# Substitutions in a minibinder against a pyridoxamine 5'-phosphate oxidase domain protein

The target is a pyridoxamine 5'-phosphate oxidase putative domain-containing protein from a Rhodospirillaceae bacterium.

Target sequence: MPDSDQSVTPGAMSETQLMKFLARGEVCRVSCLDDDGWPYAAPVWHAYEDGGLYLVGREEARWAHYMSRNPQVFACIDTVVEPNKVLIKGLAEIIETPNIGGKWVPIARRMATRYLGPDGPTYLEPTMNDPRWLIFIRPESIKTWTGNFSRLQ

Starting binder: SVDEEIMAAFRSFPPKARRMMRKRVKRMLKELKKNGEVPKFSKGGGKEAERAATMYLYAEVIERFRAFQ

The predicted pose of the binder on its target:
Amino acid sequence: MPDSDQSVTPGAMSETQLMKFLARGEVCRVSCLDDDGWPYAAPVWHAYEDGGLYLVGREEARWAHYMSRNPQVFACIDTVVEPNKVLIKGLAEIIETPNIGGKWVPIARRMATRYLGPDGPTYLEPTMNDPRWLIFIRPESIKTWTGNFSRLQ
Amino acid sequence: SVDEEIMAAFRSFPPKARRMMRKRVKRMLKELKKNGEVPKFSKGGGKEAERAATMYLYAEVIERFRAFQ
Repeated sequence: MPDSDQSVTPGAMSETQLMKFLARGEVCRVSCLDDDGWPYAAPVWHAYEDGGLYLVGREEARWAHYMSRNPQVFACIDTVVEPNKVLIKGLAEIIETPNIGGKWVPIARRMATRYLGPDGPTYLEPTMNDPRWLIFIRPESIKTWTGNFSRLQ
Repeated sequence: SVDEEIMAAFRSFPPKARRMMRKRVKRMLKELKKNGEVPKFSKGGGKEAERAATMYLYAEVIERFRAFQ
């Protein structure tokens, strides 16, 4: 008889598991508040470095403008195959307003490699003259969940 | 069908991006196979599960490209 196998409580990730998970290139769903106070969400790339999430945004990205006016943000990074997720409540800091060639560049190259593979930066290269925001989400809390599919699937 | 929608989205990308996506899907599928995770994609097993995993990975990779800022 299954010992309530379906009721096994997923546990928090260790620091090592968290770092490995965040390095995998899972799309981040970041949310913020628009000018009317409604939730706004966008799928974005992230880089977890320096204890928080870097985001790079096109000059016209609505979420970057909203974050510049209300820094309260929430990020969800999860997977389909494994019941893994990372939930980050945080405050957005504008590190750089839209610019060309700034600090966002090496971060975007690392993102492109993680999300698209070793050739990823070649996808970024034609766009390097399009100005970008660099935003850092400083976590106020990080909640994590990891589980095991072997019992459920 | 969902598979047709996925492939239509894939075809909407420029040829270089499509080559990158195919290469990425192959690597990700190899990793799923190595880790024994392919059967999770269909109870029909075998080839059906591998086909389902492949389509899932195309959808995942498309989403990664679309999330590019």

All structures and binding changes described here are computed, not measured in the laboratory.

## K40R/E63N/Q69K

In the starting binder, the first baseline, Lys40 grazes target Phe149 and Glu63 forms a salt bridge with target Arg29. The terminal Gln69 packs against target Val44, Val56, Gly57 and Trp63, and its backbone hydrogen-bonds to target Arg132.

The variant is predicted to bind far worse. Arg40 packs on Phe149, but Asn63 loses the salt bridge and Lys69 retains only a backbone hydrogen bond, now to target Arg58. Either loss could be responsible.

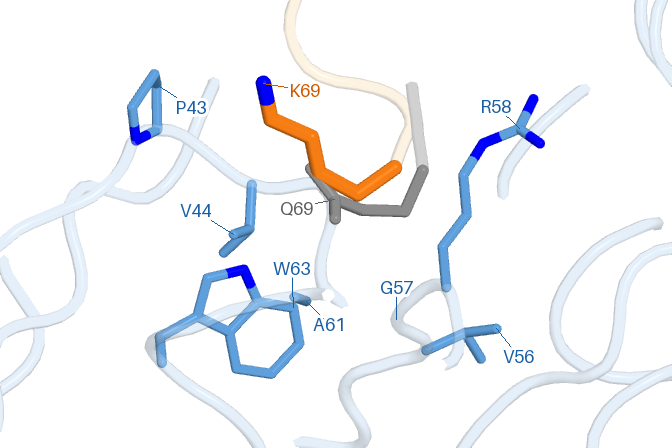
Q69K near target Val44, Val56, Gly57, Arg58 and Trp63, with the old side chain gray, the new one orange and target residues blue. These views use one predicted model apiece and draw its polar contacts as dashes; the description keeps to bonds found in a majority of the models.

## K23V/F65Y

Binder Lys23 pairs with target Asp119, while Phe65 rests on target Leu116 and Tyr123.

Together the substitutions are predicted to be neutral, and the baseline stands. Tyr65 preserves the aromatic packing. Val23 makes no lasting contact, suggesting that this salt bridge is dispensable.

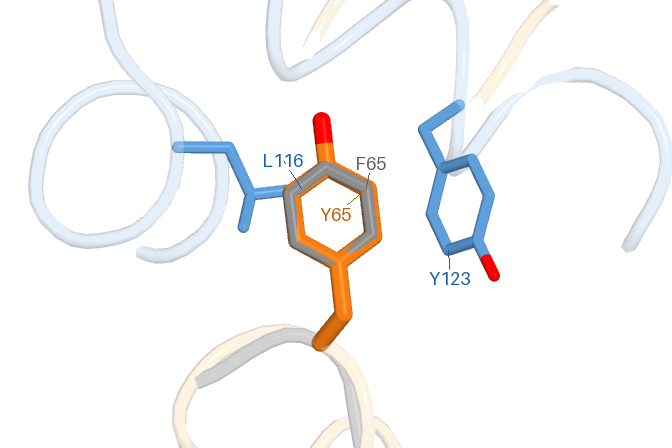
F65Y beside target Leu116 and Tyr123.

## K16G/A67K

Binder Lys16 brushes target Thr122. Ala67, in the last helix, sits against target Val27, Pro43 and Val44.

The pair is predicted to be strongly deleterious, and no reliable binding pose emerges. A charged lysine may suit that nonpolar patch poorly, and glycine may weaken the second helix.

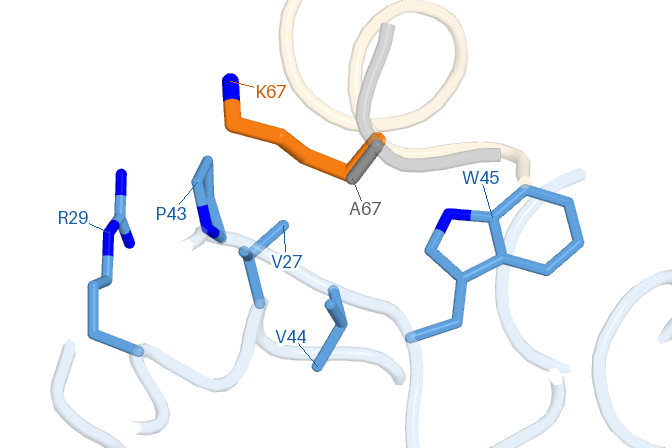
A67K with target Val27, Pro43, Val44 and Trp45.

## Y56F/F68P/Q69P

Binder Tyr56 contacts target Val80 and Val81. In the tail, Phe68 lies against target Trp45, Tyr123, Leu124 and Thr127, next to Gln69 with its contacts around target Val56.

These changes are expected to reduce affinity. Phe56 keeps its partners, but Pro68 reaches only Trp45, Pro69 shifts onto target Trp45, Val56 and Leu124, and Ala67 loses some packing. The rigid prolines probably fit the site less well.

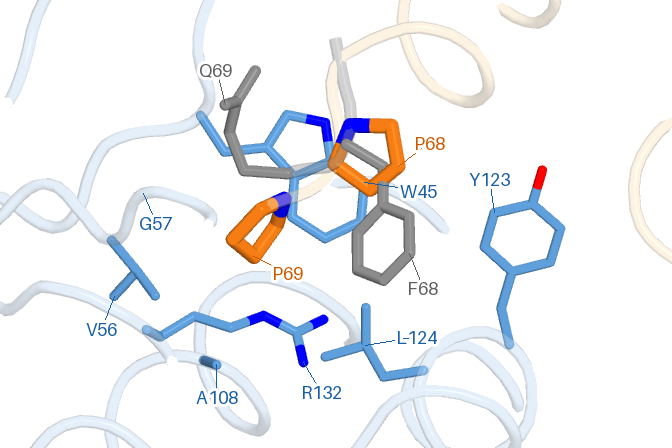
F68P and Q69P among target Trp45, Val56, Tyr123, Leu124 and Arg132.

## K16L/E63D

Binder Lys16 lies at the edge of target Thr122, and Glu63 pairs with target Arg29.

Predicted binding is essentially unchanged, so neither substitution is kept. Leu16 remains peripheral and Asp63 preserves the salt bridge, suggesting that a shorter acid suffices.

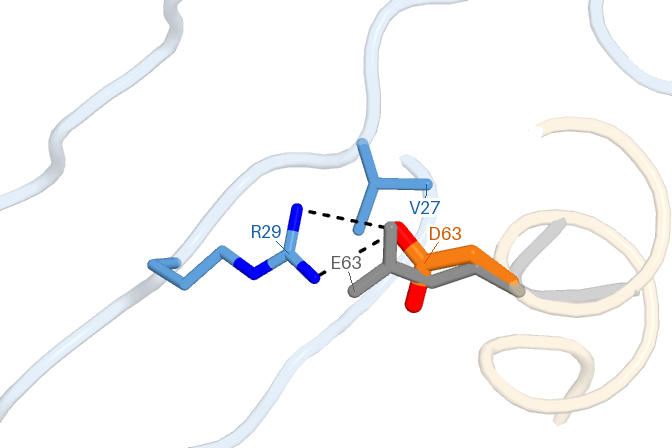
E63D near target Val27 and Arg29.

## R64L/A67V

Binder Arg64 packs on target Gly25 and Tyr115 and hydrogen-bonds to their backbones. Ala67 occupies the nearby patch around target Pro43.

A large loss of affinity is predicted. The pose shifts, and binder Arg24 takes over the hydrogen bonds that Leu64 cannot make, abandoning target Leu116 and Gly117. Val67 trades target Val27 for Trp45. Either substitution could drive the rearrangement.

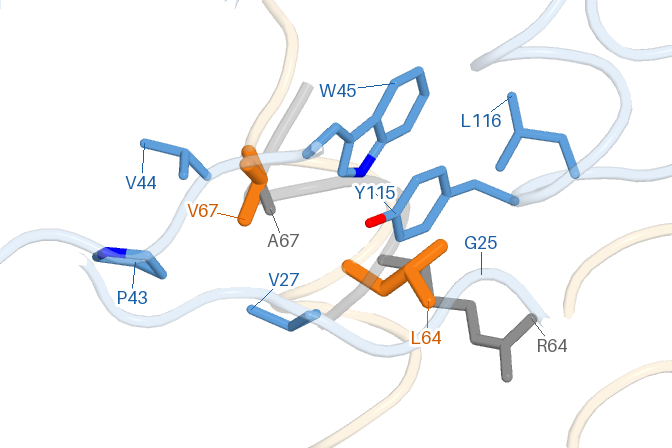
R64L and A67V with target Gly25, Val27, Pro43, Trp45 and Tyr115.

## E37N/A67G

Binder Glu37 has no steady partner, whereas the methyl group of Ala67 touches target Val27, Pro43 and Val44.

This variant is expected to bind much worse. Asn37 only skims target Arg151. Gly67 forms a backbone hydrogen bond with target Trp45 but gives up the packing, which, along with glycine's flexibility, plausibly explains the decline.

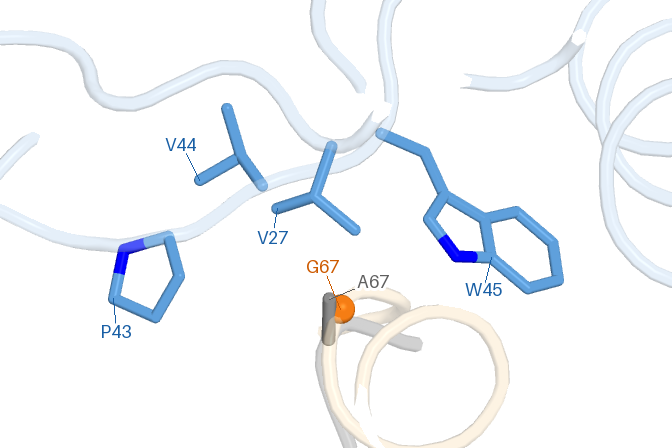
A67G beside target Val27, Pro43, Val44 and Trp45.

## R27L/E63W/F68L

Binder Arg27 grazes target Pro118, Glu63 pairs with target Arg29, and Phe68 nestles by target Trp45 and Tyr123.

The combination is predicted to be highly deleterious. Leu27 loses contact, Trp63 replaces the salt bridge with packing on target Val27, Arg29 and Pro43, and Leu68 keeps most of phenylalanine's partners. As with Asn63, removing the acid may be costly.

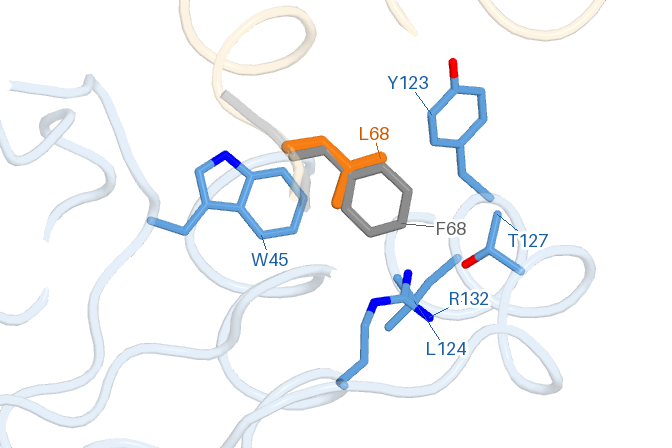
F68L among target Trp45, Tyr123, Leu124 and Thr127.

## K40R/F68L

Two earlier substitutions recur together, at binder Lys40, near target Phe149, and Phe68, against target Trp45, Tyr123, Leu124 and Thr127.

The predicted effect is neutral, leaving the baseline in place. Arg40 packs on Phe149, and Leu68 keeps all but Thr127. The earlier losses therefore probably arose from the accompanying substitutions, and position 68 apparently needs no ring.

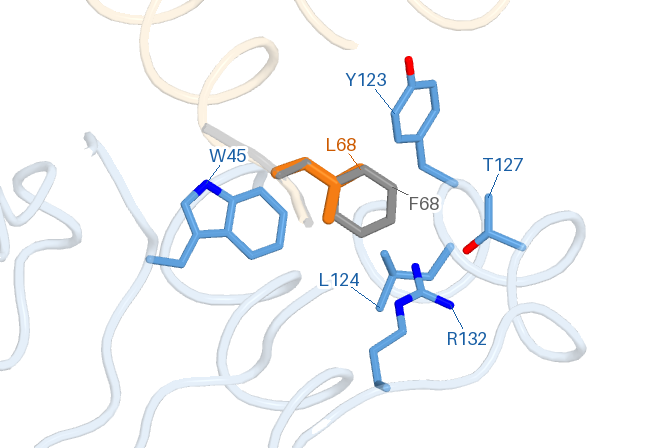
F68L with target Trp45, Tyr123, Leu124 and Thr127.

## K16H/E60K

Binder Lys16 makes only glancing contact with target Thr122, and Glu60 lies close to the like-charged target Glu26.

This pair is expected to enhance affinity and becomes the baseline. His16 hydrogen-bonds to Thr122, and Lys60 forms a salt bridge with Glu26. Turning repulsion into attraction is a likely contributor, although neither change is tested alone.

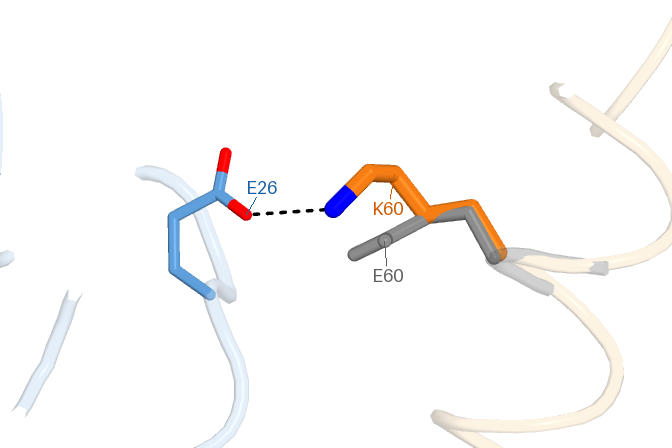
E60K beside target Glu26.

## M20W/Y56V

In the new baseline, binder Met20 packs on target Leu116, Asp119, Gly120 and Tyr123, and Tyr56 on target Val81.

Predicted affinity falls sharply. Trp20 gains target Thr122 but leaves Leu116 and Gly120, Val56 loses contact, and the Lys60 salt bridge disappears. Too much bulk at 20 or too little at 56 may unseat the binder.

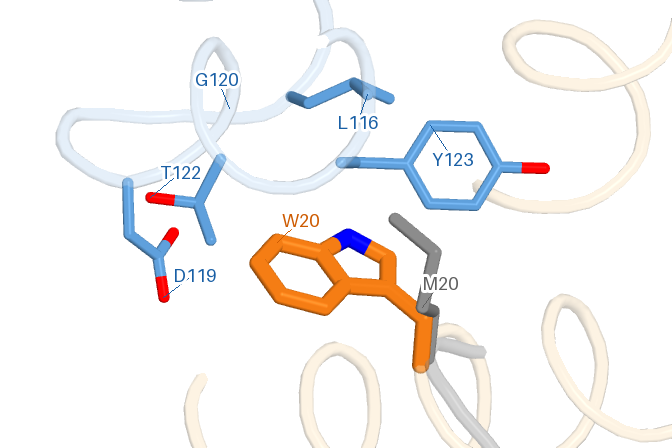
M20W near target Leu116, Asp119 and Tyr123, with the old binder laid onto the new pose.

## E37A/F65R

Binder Glu37 makes no stable contact, while Phe65 covers target Leu116 and Tyr123.

The variant is predicted to bind far worse. Ala37 still has no partner. Arg65 reaches the same residues as phenylalanine, but binder Met20 loses Tyr123 and binder Arg24 loses Leu116. A charge probably disturbs this hydrophobic cluster, which accommodated tyrosine.

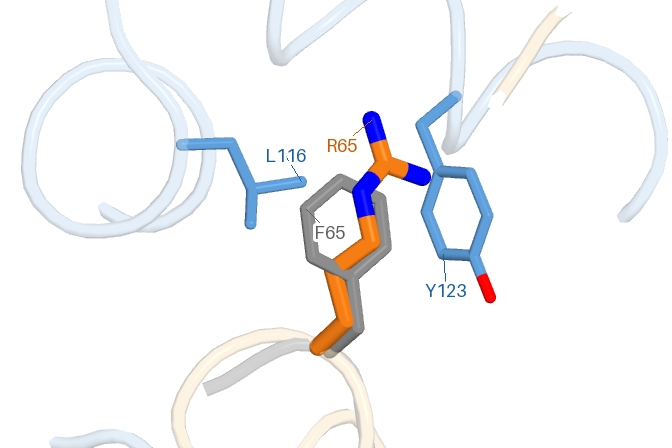
F65R against target Leu116 and Tyr123.

## A17D/K23G

In the binder's second helix, Ala17 touches target Tyr123 and Lys23 pairs with target Asp119.

The changes are predicted to be deleterious. Asp17 adds a hydrogen bond to Tyr123, while Gly23 loses the salt bridge. Since Val23 was tolerated without that bridge, a destabilized helix or the cost of burying aspartate is a likelier cause.

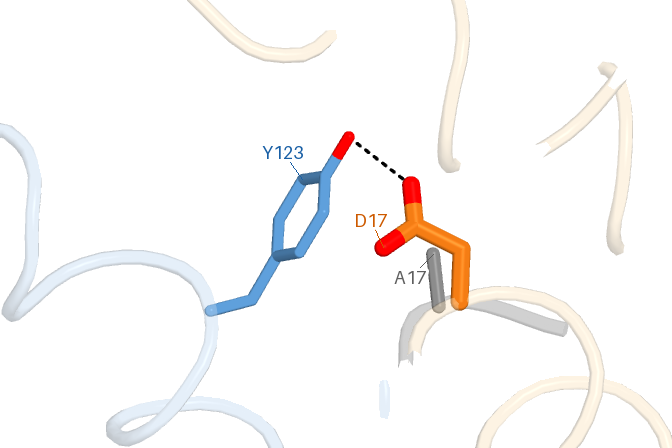
A17D beside target Tyr123.

## R64W/A67W

Binder Arg64 hydrogen-bonds to the backbones of target Gly25 and Tyr115, and Ala67 now contacts target Val27 and Val44.

Weaker binding is predicted. Trp64 keeps the Gly25 bond but not the one to Tyr115. Trp67 trades Val44 for target Pro43, and binder Gln69 loses target Gly57 and Trp63, suggesting that the large rings displace the tail.

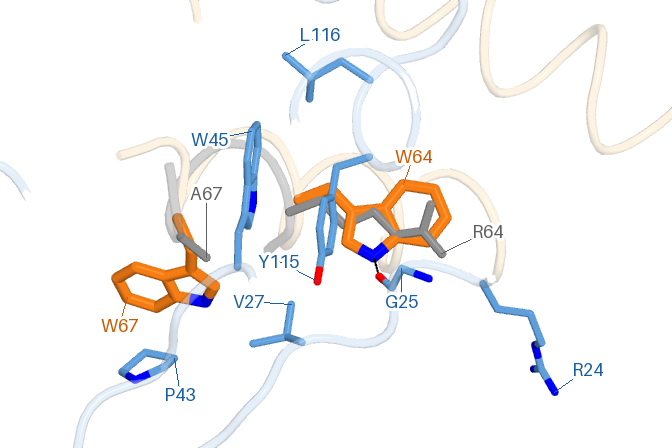
R64W and A67W with target Gly25, Val27, Pro43, Trp45 and Tyr115.

## K60R/A67Y

Binder Lys60 pairs with target Glu26, and Ala67 rests on target Val27 and Val44.

This variant is expected to reduce affinity. Arg60 maintains the salt bridge, making Tyr67 the likelier cause. Like tryptophan, it trades Val44 for target Pro43, and binder Gln69 again loses target Trp63.

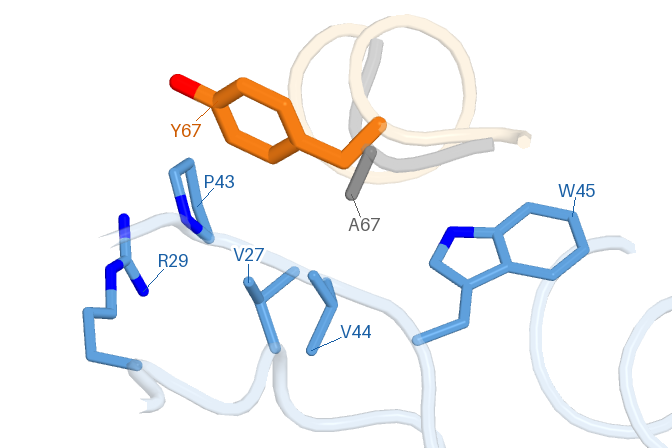
A67Y near target Val27, Pro43, Val44 and Trp45.

## P14D/R24Q/F68M

Binder Pro14, in a loop, has no steady partner. Binder Arg24 packs on target Leu116 and Gly117, and Phe68 by target Trp45 and Tyr123.

The set is predicted to be beneficial and becomes the baseline. Asp14 hydrogen-bonds to Tyr123, and Gln24 to the backbone of target Tyr115, which Arg64 releases. Met68 retains Trp45 and Tyr123, and His16 now packs on Tyr123. Closer engagement of this tyrosine may explain the gain.

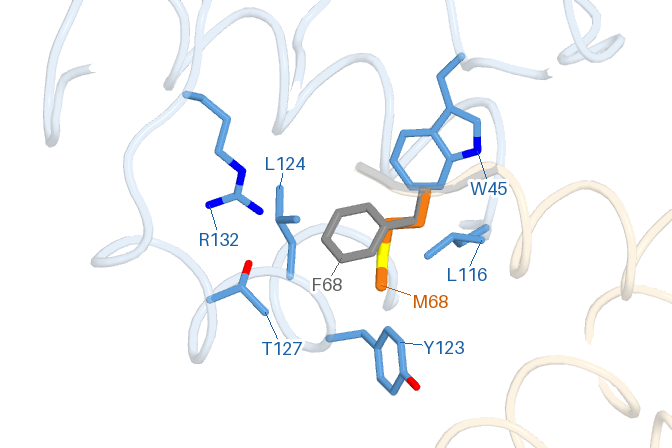
F68M among target Trp45, Tyr123, Leu124 and Thr127.

## M20I/V61L

Binder Met20 lies on target Leu116, Asp119 and Tyr123, whereas Val61 has no consistent contact.

The variant is predicted to bind better, and both substitutions are carried forward. Ile20 keeps methionine's partners, and the longer Leu61 reaches Leu116. Asp14 and His16 gain contacts, although Gln24 loses its hydrogen bond. Fuller hydrophobic packing around Leu116 is a plausible reason.

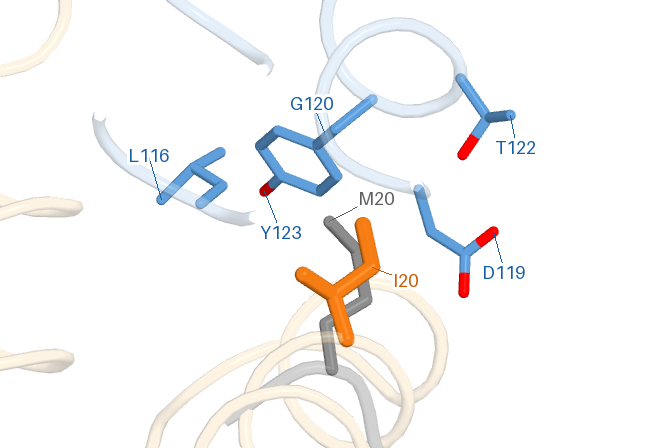
M20I against target Leu116, Asp119 and Tyr123.

## The final design

The best design carries P14D/K16H/M20I/R24Q/E60K/V61L/F68M. It has a confidently modelled interface and is predicted to bind far better than the starting binder.

Final binder: SVDEEIMAAFRSFDPHARRIMRKQVKRMLKELKKNGEVPKFSKGGGKEAERAATMYLYAKLIERFRAMQ

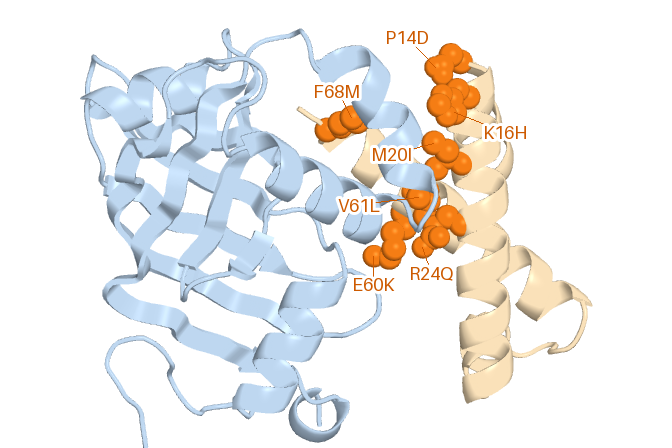
The final complex, with the target pale blue, the binder pale orange and side chains that differ from the start as orange spheres.

## What the target wants

Because substitutions come in groups, each preference is an inference. The predictions favor hydrophobic side chains around target Leu116 and Tyr123: isoleucine at binder position 20, leucine at 61, an aromatic ring at 65, and methionine, leucine or phenylalanine at 68. At the rim, binder Asp14 and His16 supply hydrogen bonds to target Tyr123 and Thr122.

They also favor a positive charge at binder position 60, opposite target Glu26, and an acid at 63, opposite target Arg29. Binder Arg64, Ala67 and Gln69, which hold the last helix and tail against the target, are best retained, as is an aromatic ring at 56. Every variant that replaces Ala67, whether with something smaller or larger, is predicted to bind worse.

The predictions argue against tryptophan at 20, a charge at 65, prolines in the tail and glycine within the contacting helices.